Nanobody design against a COQ9 C-terminal domain-containing protein

The site on this target, a COQ9 C-terminal domain-containing protein from Pseudomonadota, is a mostly helical surface where alanines and larger hydrophobic side chains lie among amides and carboxylates. A binder has to cover the nonpolar patches while leaving the polar groups either hydrogen-bonded or open to water.

Target sequence, possibly a single domain of the protein: MIDETKAALIDALAQNAGFDGWTVKSLRMAFSALGQDPSEAELEFPGGRAEMIAAYFTLGDERMIAARRGQMAESGLTARVRAAVAERLALMDGEKEAVRRAMAWLVLPGNAPRLAKIIARMADAVWFAAGDKSADMSWYSKRAILGAVLSATLFYWLSDSSMDSEKTLAFLDRRLAGVGRIGKLKARLPRLPFPQHA

Starting nanobody (VHH): QVQLQESGGGLVQPGGSLRLSCAASGFTIYKAFMYWVRQAPEKGLEWVSVIVKYSAAAYYADSVKGRFTVSRDNAKNTLYLQMNSLKPEDAAQYYCAKGERLSKPTEPDVRGQGTQVTVSS

In silico complex, binder last:
């Protein structure tokens, strides 16, 4: 979906955002840094900061899916989810300040729908990359469960200075173990009907 | 400590080719935006090319498009600039640089001492 030229702009923008924030200035400098006309900046990202941040996370989701394509070495769904989340975090290596600034803006009042959408899309991407074929949970339940895990994990990751995010991955393992226990309880309860539309 | 060491410059005739090398230590070259810049006598630094972190994607100044190719060897942690069809205006001291704040890619990050490219007319 995101082509190579736009991906390079997003990568350069994210680099600059760690220093100067998610601003039109950072975007214009990203254009200049790649030998492109900075007057094109607002045309490429007409939704401003919100669009820039959303595009950054969308690109990360796409890259995680591509990196996990054909990876079925892990025997269970939980292990494949864990591997997908680990890859998703690794893709943001070296961009933590940019992500911190994005999250700081997204948690402000008024941005809750934007943050929810980013987390929901990331959850969708993780389920897809893990090869989830489950029919016993609604699409909304899948988003909610993994969305909660991803939100907690991402915020934990922002303060993690350990080698290769070791502490974050241990945190993720504990959260995924909790999801497994909830899944066993839900299997004992009557299933709710799926909504009429997605 | 981050260090960059350029090599491969020399004297070449117009139309000739050179390959510059930039050996990096203290960081992983694949994880950084890496630049080539050049400085001709009595001129400021001119951006030549950039290679995007985690990618083979690269971009060039209009004056060198189609003639120059930037690349990396991740195993050797080395950046390259292949310069073909060299022109007298390409004569300059060439530097590689690590991009951190991309608005000023040659400042204040590490660059080497440079390597001289001379194109005889």
């Amino acid at each position: 979906m995101i082509d190579e030229t736009k991906a390079a702009l997003i990568d350069a923008l994210a680099q600059n955002a760690g220093f100067d924030g998610w601003t039109v200035k950072s975007l214009r400098m990203a254009f200049s840094a790649l030998g492109q006309d900075p007057s094109e900046a607002e045309l490429e990202f007409p939704g401003g900061r919100a669009e820039m941040i959303a595009a950054y996370f969308t690109l990360g989701d796409e890259r995680m899916i591509a990196a996990r394509r054909g990876q079925m070495a892990e025997s269970g769904l939980t292990a494949r989810v864990r591997a997908a989340v680990a890859e998703r975090l690794a893709l943001m290596d070296g961009e933590k300040e940019a992500v911190r600034r994005a999250m700081a803006w997204l948690v402000l009042p008024g941005n809750a729908p934007r943050l929810a959408k980013i987390i929901a899309r990331m959850a969708d991407a993780v389920w897809f990359a893990a090869g989830d074929k489950s029919a016993d949970m609604s699409w909304y339940s899948k988003r909610a469960i993994l969305g909660a895990v991803l939100s907690a994990t991402l915020f934990y990751w922002l303060s993690d200075s350990s080698m290769d995010s070791e502490k974050t991955l241990a945190f993720l393992d504990r959260r995924l173990a909790g999801v497994g226990r909830i899944g066993k309880l839900k299997a004992r309860l009557p299933r709710l009907p799926f909504p009429q539309h997605a | 400590q981050v260090q960059l060491q350029e090599s491969g410059g020399g004297l070449v005739q117009p139309g000739g080719s050179l390959r510059l090398s930039c050996a990096a230590s203290g960081f992983t070259i694949y994880k950084a935006f890496m630049y080539w810049v050049r400085q001709a006598p009595e001129k400021g630094l001119e951006w030549v090319s950039v290679i995007v972190k985690y990618s083979a994607a690269a971009y060039y100044a209009d004056s060198v498009k189609g003639r120059f190719t930037v690349s990396r060897d991740n195993a050797k942690n080395t950046l390259y600039l292949q310069m073909n069809s060299l022109k007298p205006e390409d004569a300059a001291q060439y530097y590689c640089a690590k991009g951190e704040r991309l608005s000023k890619p040659t400042e204040p990050d590490v660059r080497g001492q440079g390597t001289q490219v001379t194109v005889s007319s």

All complexes here are modeled, and the binding outcomes are predicted from them rather than measured. Residues are numbered sequentially along each chain, not by an antibody scheme. Each mutant is made from and compared with the working design, the best one so far.

1. Binder Leu102 to Phe, in CDR3. The leucine lies against target Ala12, Gln15 and Asn16, and its backbone hydrogen-bonds to Asn16. The mutation makes predicted binding much weaker. No reliable bound arrangement emerges, possibly because the rigid ring cannot fit where leucine does.

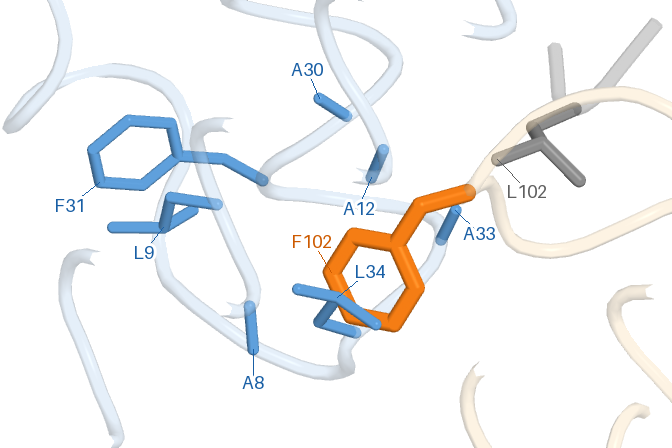
Leu102 to Phe, overlaid on the earlier design's pose, with the old side chain gray, the new one orange and target residues, including Ala12, Ala33 and Leu34, blue. These views use one predicted model apiece and draw its polar contacts as dashes; the text goes by what most predictions agree on, which may be fewer bonds.

2. Binder Arg101 to Tyr, in CDR3. The arginine rests on target Phe19 and forms a salt bridge with Asp20, close to the like charge of Lys25. By the model's reckoning, this mutant is a far weaker binder than the working design. Its placement is uncertain, but losing the salt bridge plausibly costs more than relieving the repulsion gains.

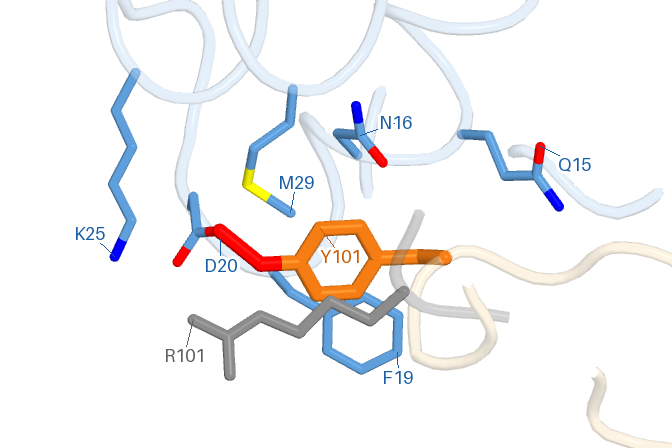
Arg101 to Tyr, with target Phe19, Asp20 and Lys25.

3. Binder Tyr59 to Ser, in CDR2. The tyrosine covers target Ala8 and Leu34. Under this mutation, computed affinity goes down sharply. The model finds no convincing complex, and serine is probably too small and polar to cover that hydrophobic patch.

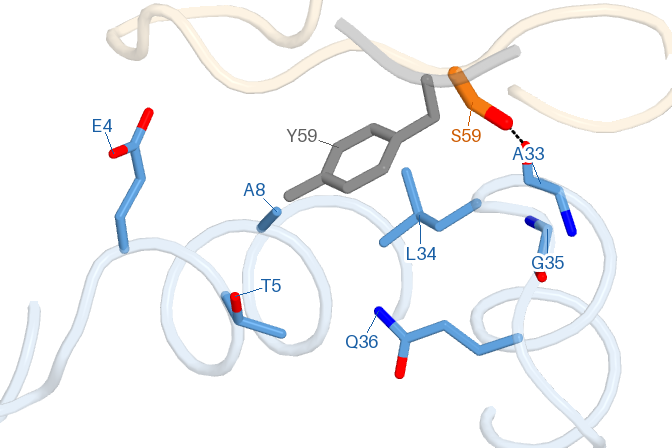
Tyr59 to Ser, with target Ala8, Leu34 and their neighbors.

4. Binder Val52 to Arg, in CDR2. The valine sits against target Ala8. The mutation is predicted to make binding much weaker. The nanobody has no well-defined position, perhaps because a long, charged side chain finds neither room nor a partner at this small nonpolar contact.

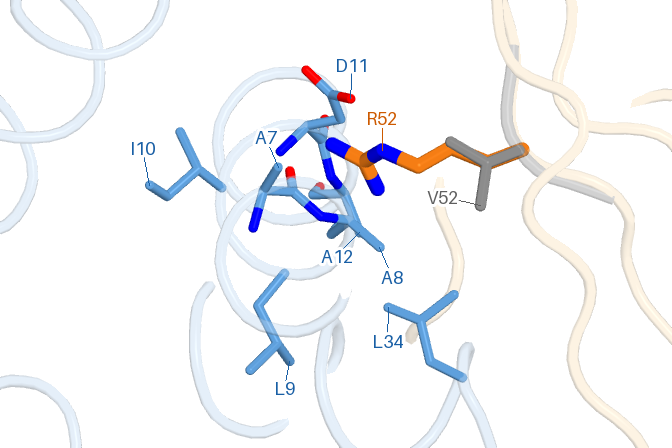
Val52 to Arg, overlaid on the earlier design's pose, with target Ala8, Asp11 and Ala12.

5. Binder Phe33 to Tyr in CDR1, with Tyr54 to Phe in CDR2. Phe33 contacts target Asp11, Ala12 and Gln15, while Tyr54 only grazes target Asp93. The model rates this mutant a far weaker binder than the working design, which is still the starting sequence. One hydroxyl is added and another removed, and with no trustworthy complex or separate mutants, neither change can be blamed alone.

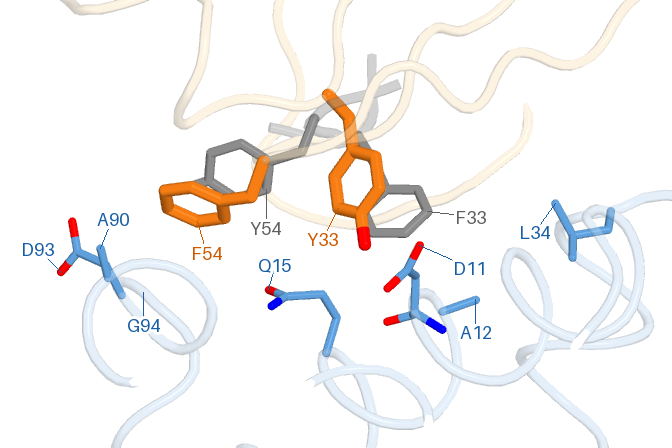
Phe33 to Tyr and Tyr54 to Phe, with target Asp11, Ala12, Gln15 and Asp93.

6. Binder Lys31 to Arg in CDR1, with Gly99 to Leu in CDR3. The lysine forms a salt bridge with target Asp93, and the glycine backbone hydrogen-bonds to target Gln15. Under these mutations, predicted affinity goes up, and both enter the working design. Arg31 trades the salt bridge for a hydrogen bond to the backbone of target Ala90, while Leu99 keeps the bond to Gln15. Binder Arg101 now reaches target Met29 and is no longer near Lys25. CDR3 may be better seated, though the credit cannot be divided between the mutations.

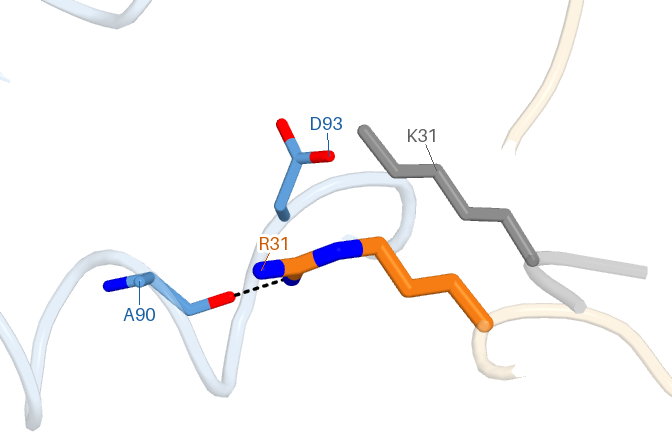
Lys31 to Arg, with target Ala90 and Asp93.

7. Binder Leu102 to Phe, now in the updated working design. Here the leucine touches target Ala12 and Gln15, with its backbone bonded to Asn16. The mutation makes modeled binding much weaker. Again no dependable complex forms, which suggests that the ring is a poor local fit in either background.

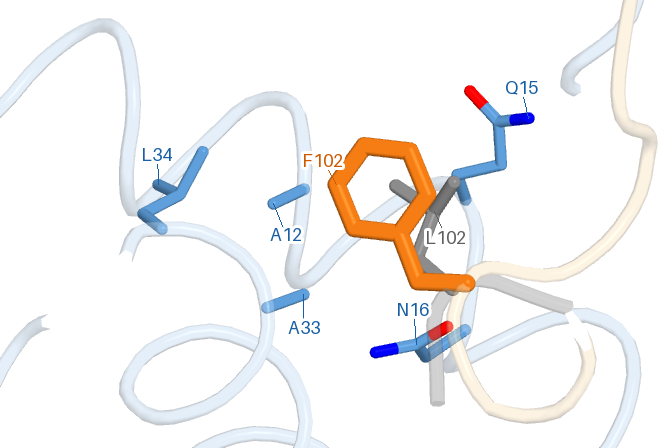
Leu102 to Phe, with target Ala12, Gln15 and Asn16.

8. Binder Lys53 to Arg, in CDR2. The lysine hydrogen-bonds to target Gln15 and pairs with Glu95. By the model's reckoning, this mutant binds about as well as the working design, so lysine stays. Arginine keeps both interactions and also lies against target Asp11, forming a salt bridge with it and a hydrogen bond to its backbone. The cost of stripping water from these charges may cancel the added contacts.

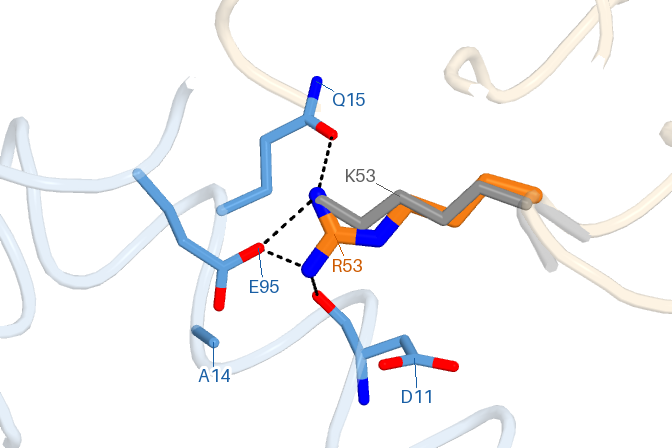
Lys53 to Arg, with target Asp11, Gln15 and Glu95.

9. Binder Ala57 to Val, in CDR2. The alanine touches target Glu4. With valine, expected affinity goes up, and the mutation is carried forward. Val57 meets the same residue, while binder Ser103 loses contact with target Met29. The contacts do not clearly explain the gain, although valine may cover more of the glutamate's nonpolar stem.

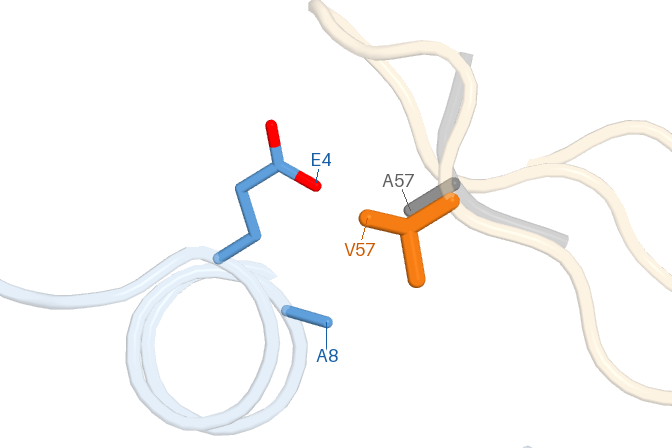
Ala57 to Val, with target Glu4 and Ala8.

10. Binder Leu99 to Val, in CDR3. The leucine engages target Gln15 through a backbone hydrogen bond. The mutation makes predicted binding much weaker. That bond survives and binder Ser103 regains target Met29, so the contacts leave the loss unexplained. Unlike glycine or leucine, valine branches next to the backbone and might strain the loop.

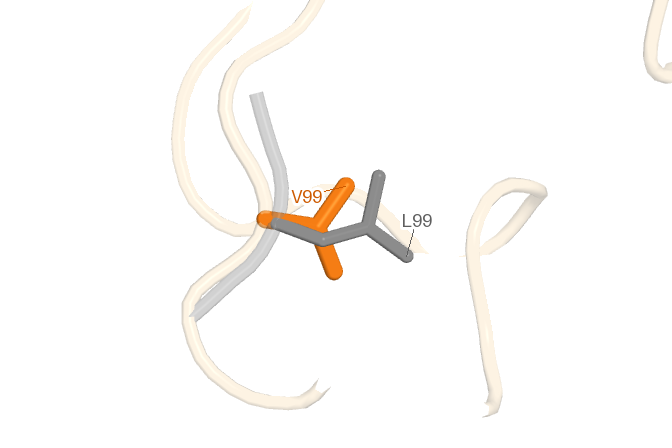
Leu99 to Val, with no target residue near enough to be drawn.

11. Binder Phe33 to Ile, in CDR1. In the working design, the ring lies against target Asp11, Ala12 and Leu34. The model makes this mutant a stronger binder, and it becomes the working design. Isoleucine keeps Asp11 and Ala12 but gives up Leu34. A smaller aliphatic side chain may fit the helix more comfortably despite touching less of the target.

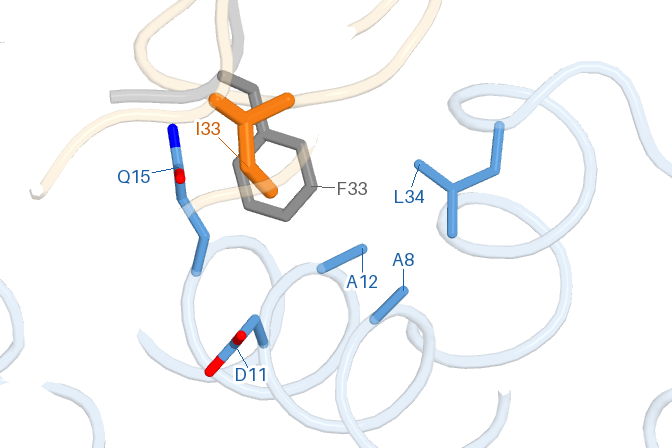
Phe33 to Ile, with target Asp11, Ala12 and Leu34.

12. Binder Arg101 to Tyr, in the current CDR3. The arginine now rests on target Phe19 and Met29 while pairing with Asp20. Under this mutation, computed affinity falls steeply. Tyrosine touches the same residues, but a neutral hydrogen bond replaces the salt bridge. Binder Leu99 also exchanges its hydrogen bond to target Gln15 for simple contact, and binder Glu100 and Leu102 lose target Phe19 and Ala12, respectively. The charge pair probably helps position the whole loop.

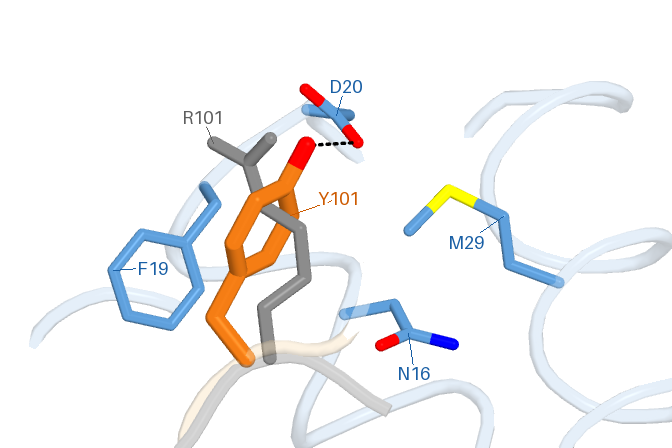
Arg101 to Tyr, with target Phe19, Asp20 and Met29.

13. Binder Arg101 to Lys. The arginine spans target Phe19, Met29 and Asp20. The mutation is predicted to make binding much weaker. Lysine retains only Phe19, and neighboring contacts shift: binder Glu100 leaves Phe19, and binder Leu102 trades target Gln15 for Asn16 and Met29. Positive charge alone appears insufficient, and the salt bridge likely needs arginine's reach and flat guanidinium group.

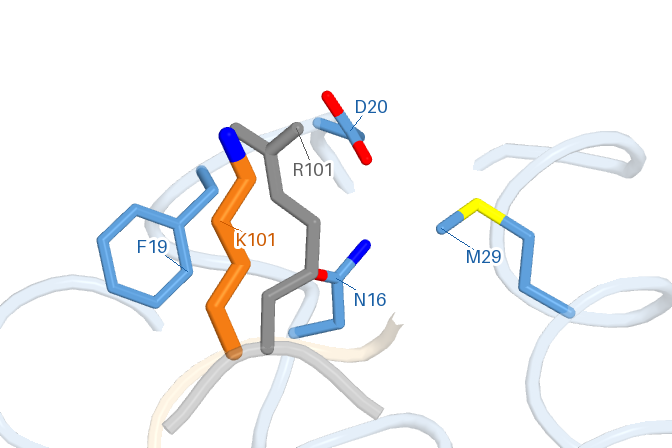
Arg101 to Lys, with target Asn16, Phe19, Asp20 and Met29.

14. Binder Leu102 to Thr, in CDR3. The leucine covers target Ala12 and Gln15 and bonds through its backbone to Asn16. In the model, this mutant is a far weaker binder than the working design. Threonine merely touches Asn16. Binder Trp47 gains target Leu34, but binder Arg31 and Tyr35 lose their hydrogen bonds to the target backbone. Together with the phenylalanine mutants, this suggests a position suited to leucine's size and nonpolar shape.

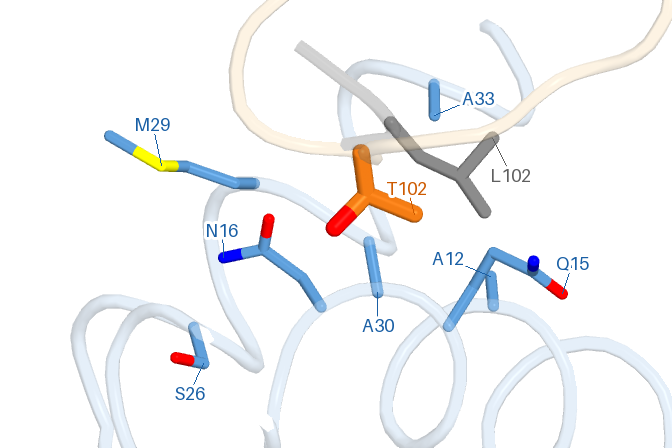
Leu102 to Thr, with target Ala12, Gln15 and Asn16.

15. Binder Tyr35 to Thr in CDR1, with Tyr59 to Thr in CDR2. Tyr35 hydrogen-bonds to the backbone of target Ala33, and Tyr59 leans on target Leu34. Under the pair, predicted affinity drops sharply. The model cannot place the nanobody reliably. Threonine is probably too short for either contact, but the two effects are not separated.

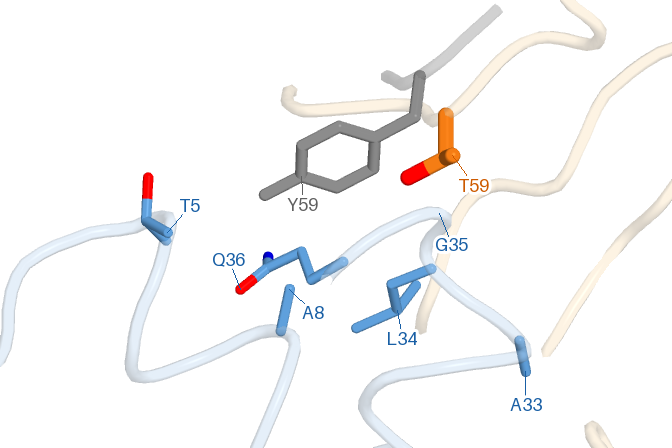
Tyr59 to Thr, with target Ala8, Ala33 and Leu34.

16. Binder Tyr35 to Trp, in CDR1. The tyrosine donates a hydrogen bond to the backbone of target Ala33. The mutation makes computed binding weaker. Tryptophan only brushes target Gln15 and Ala33, and a new contact between binder Leu102 and target Asn16 apparently does not make up for the missing hydroxyl.

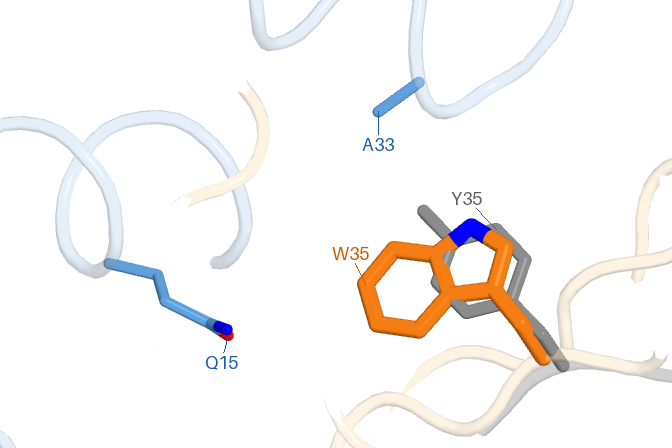
Tyr35 to Trp, with target Gln15 and Ala33.

17. Binder Val50 to Phe, in CDR2. The valine sits against target Leu34. By the model's reckoning, this mutant binds far more weakly than the working design. Phenylalanine still meets Leu34, but binder Tyr59 no longer does, and binder Glu100 loses its hydrogen bond to target Gln15 and its contact with Phe19. The larger ring may wedge the surfaces apart.

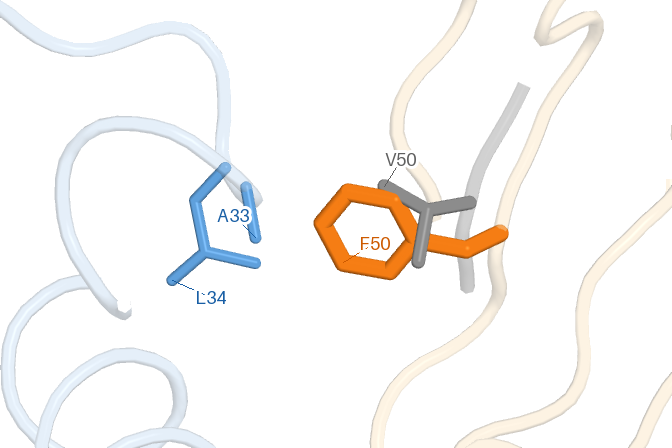
Val50 to Phe, with target Ala33 and Leu34.

18. Binder Lys53 to Asn in CDR2, with Arg101 to Val in CDR3. The lysine touches target Asp11 and pairs with Glu95, while the arginine covers target Phe19 and Met29 and pairs with Asp20. Under these mutations, expected affinity goes down greatly. No credible complex results. Removing both salt bridges is a plausible cause, though each mutation's share is unknown.

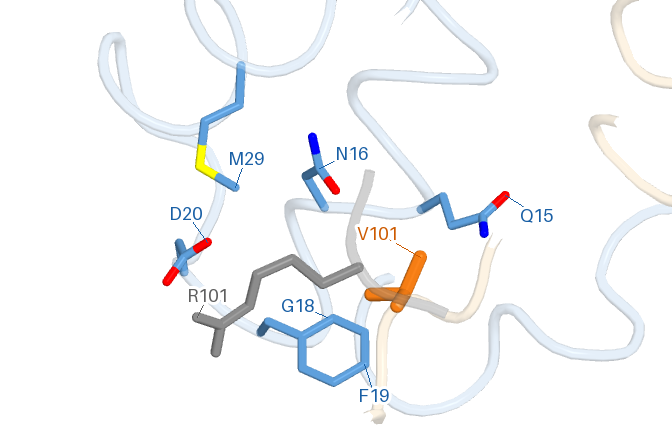
Arg101 to Val, overlaid on the earlier design's pose, with target Phe19, Asp20 and Met29.

The best design overall is mutant 11, which carries Lys31 to Arg, Phe33 to Ile, Ala57 to Val and Gly99 to Leu. It is predicted to bind far better than the starting nanobody, and its interface is modeled with confidence.

Final sequence: QVQLQESGGGLVQPGGSLRLSCAASGFTIYRAIMYWVRQAPEKGLEWVSVIVKYSAVAYYADSVKGRFTVSRDNAKNTLYLQMNSLKPEDAAQYYCAKLERLSKPTEPDVRGQGTQVTVSS

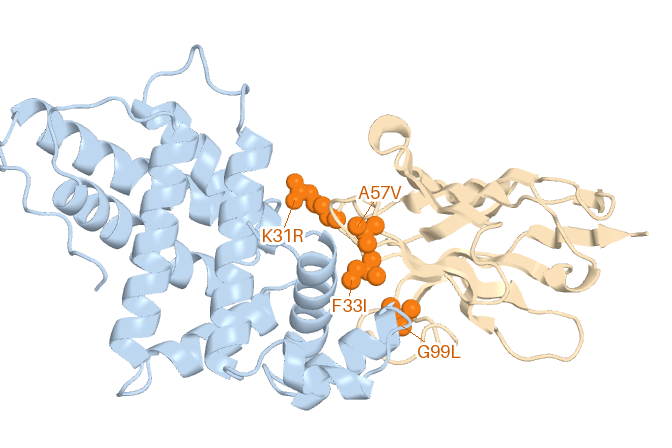
The whole final complex, with the target pale blue, the binder pale orange and the side chains that differ from the start as orange spheres.

The predictions favor a binder whose CDR3 backbone hydrogen-bonds to target Gln15 and Asn16. That loop does best with arginine at 101, pairing with target Asp20 and covering Phe19 and Met29, and with leucine at 102 against target Ala12 and Gln15. Binder Arg31 and Leu99 are favored as a pair.

Across CDR1 and CDR2, the predictions favor compact aliphatic side chains, namely Ile33, Val50, Val52 and Val57, against the target's helical surface. Binder Tyr35 supplies a hydroxyl to the backbone of target Ala33, and binder Tyr59 covers target Leu34. Either lysine or arginine at binder position 53 can meet target Glu95.

The changes to avoid are bulky replacements at binder positions 50 and 52, small polar residues at 59, tryptophan at 35, valine at 99, phenylalanine or threonine at 102, and replacing Arg101, even with lysine.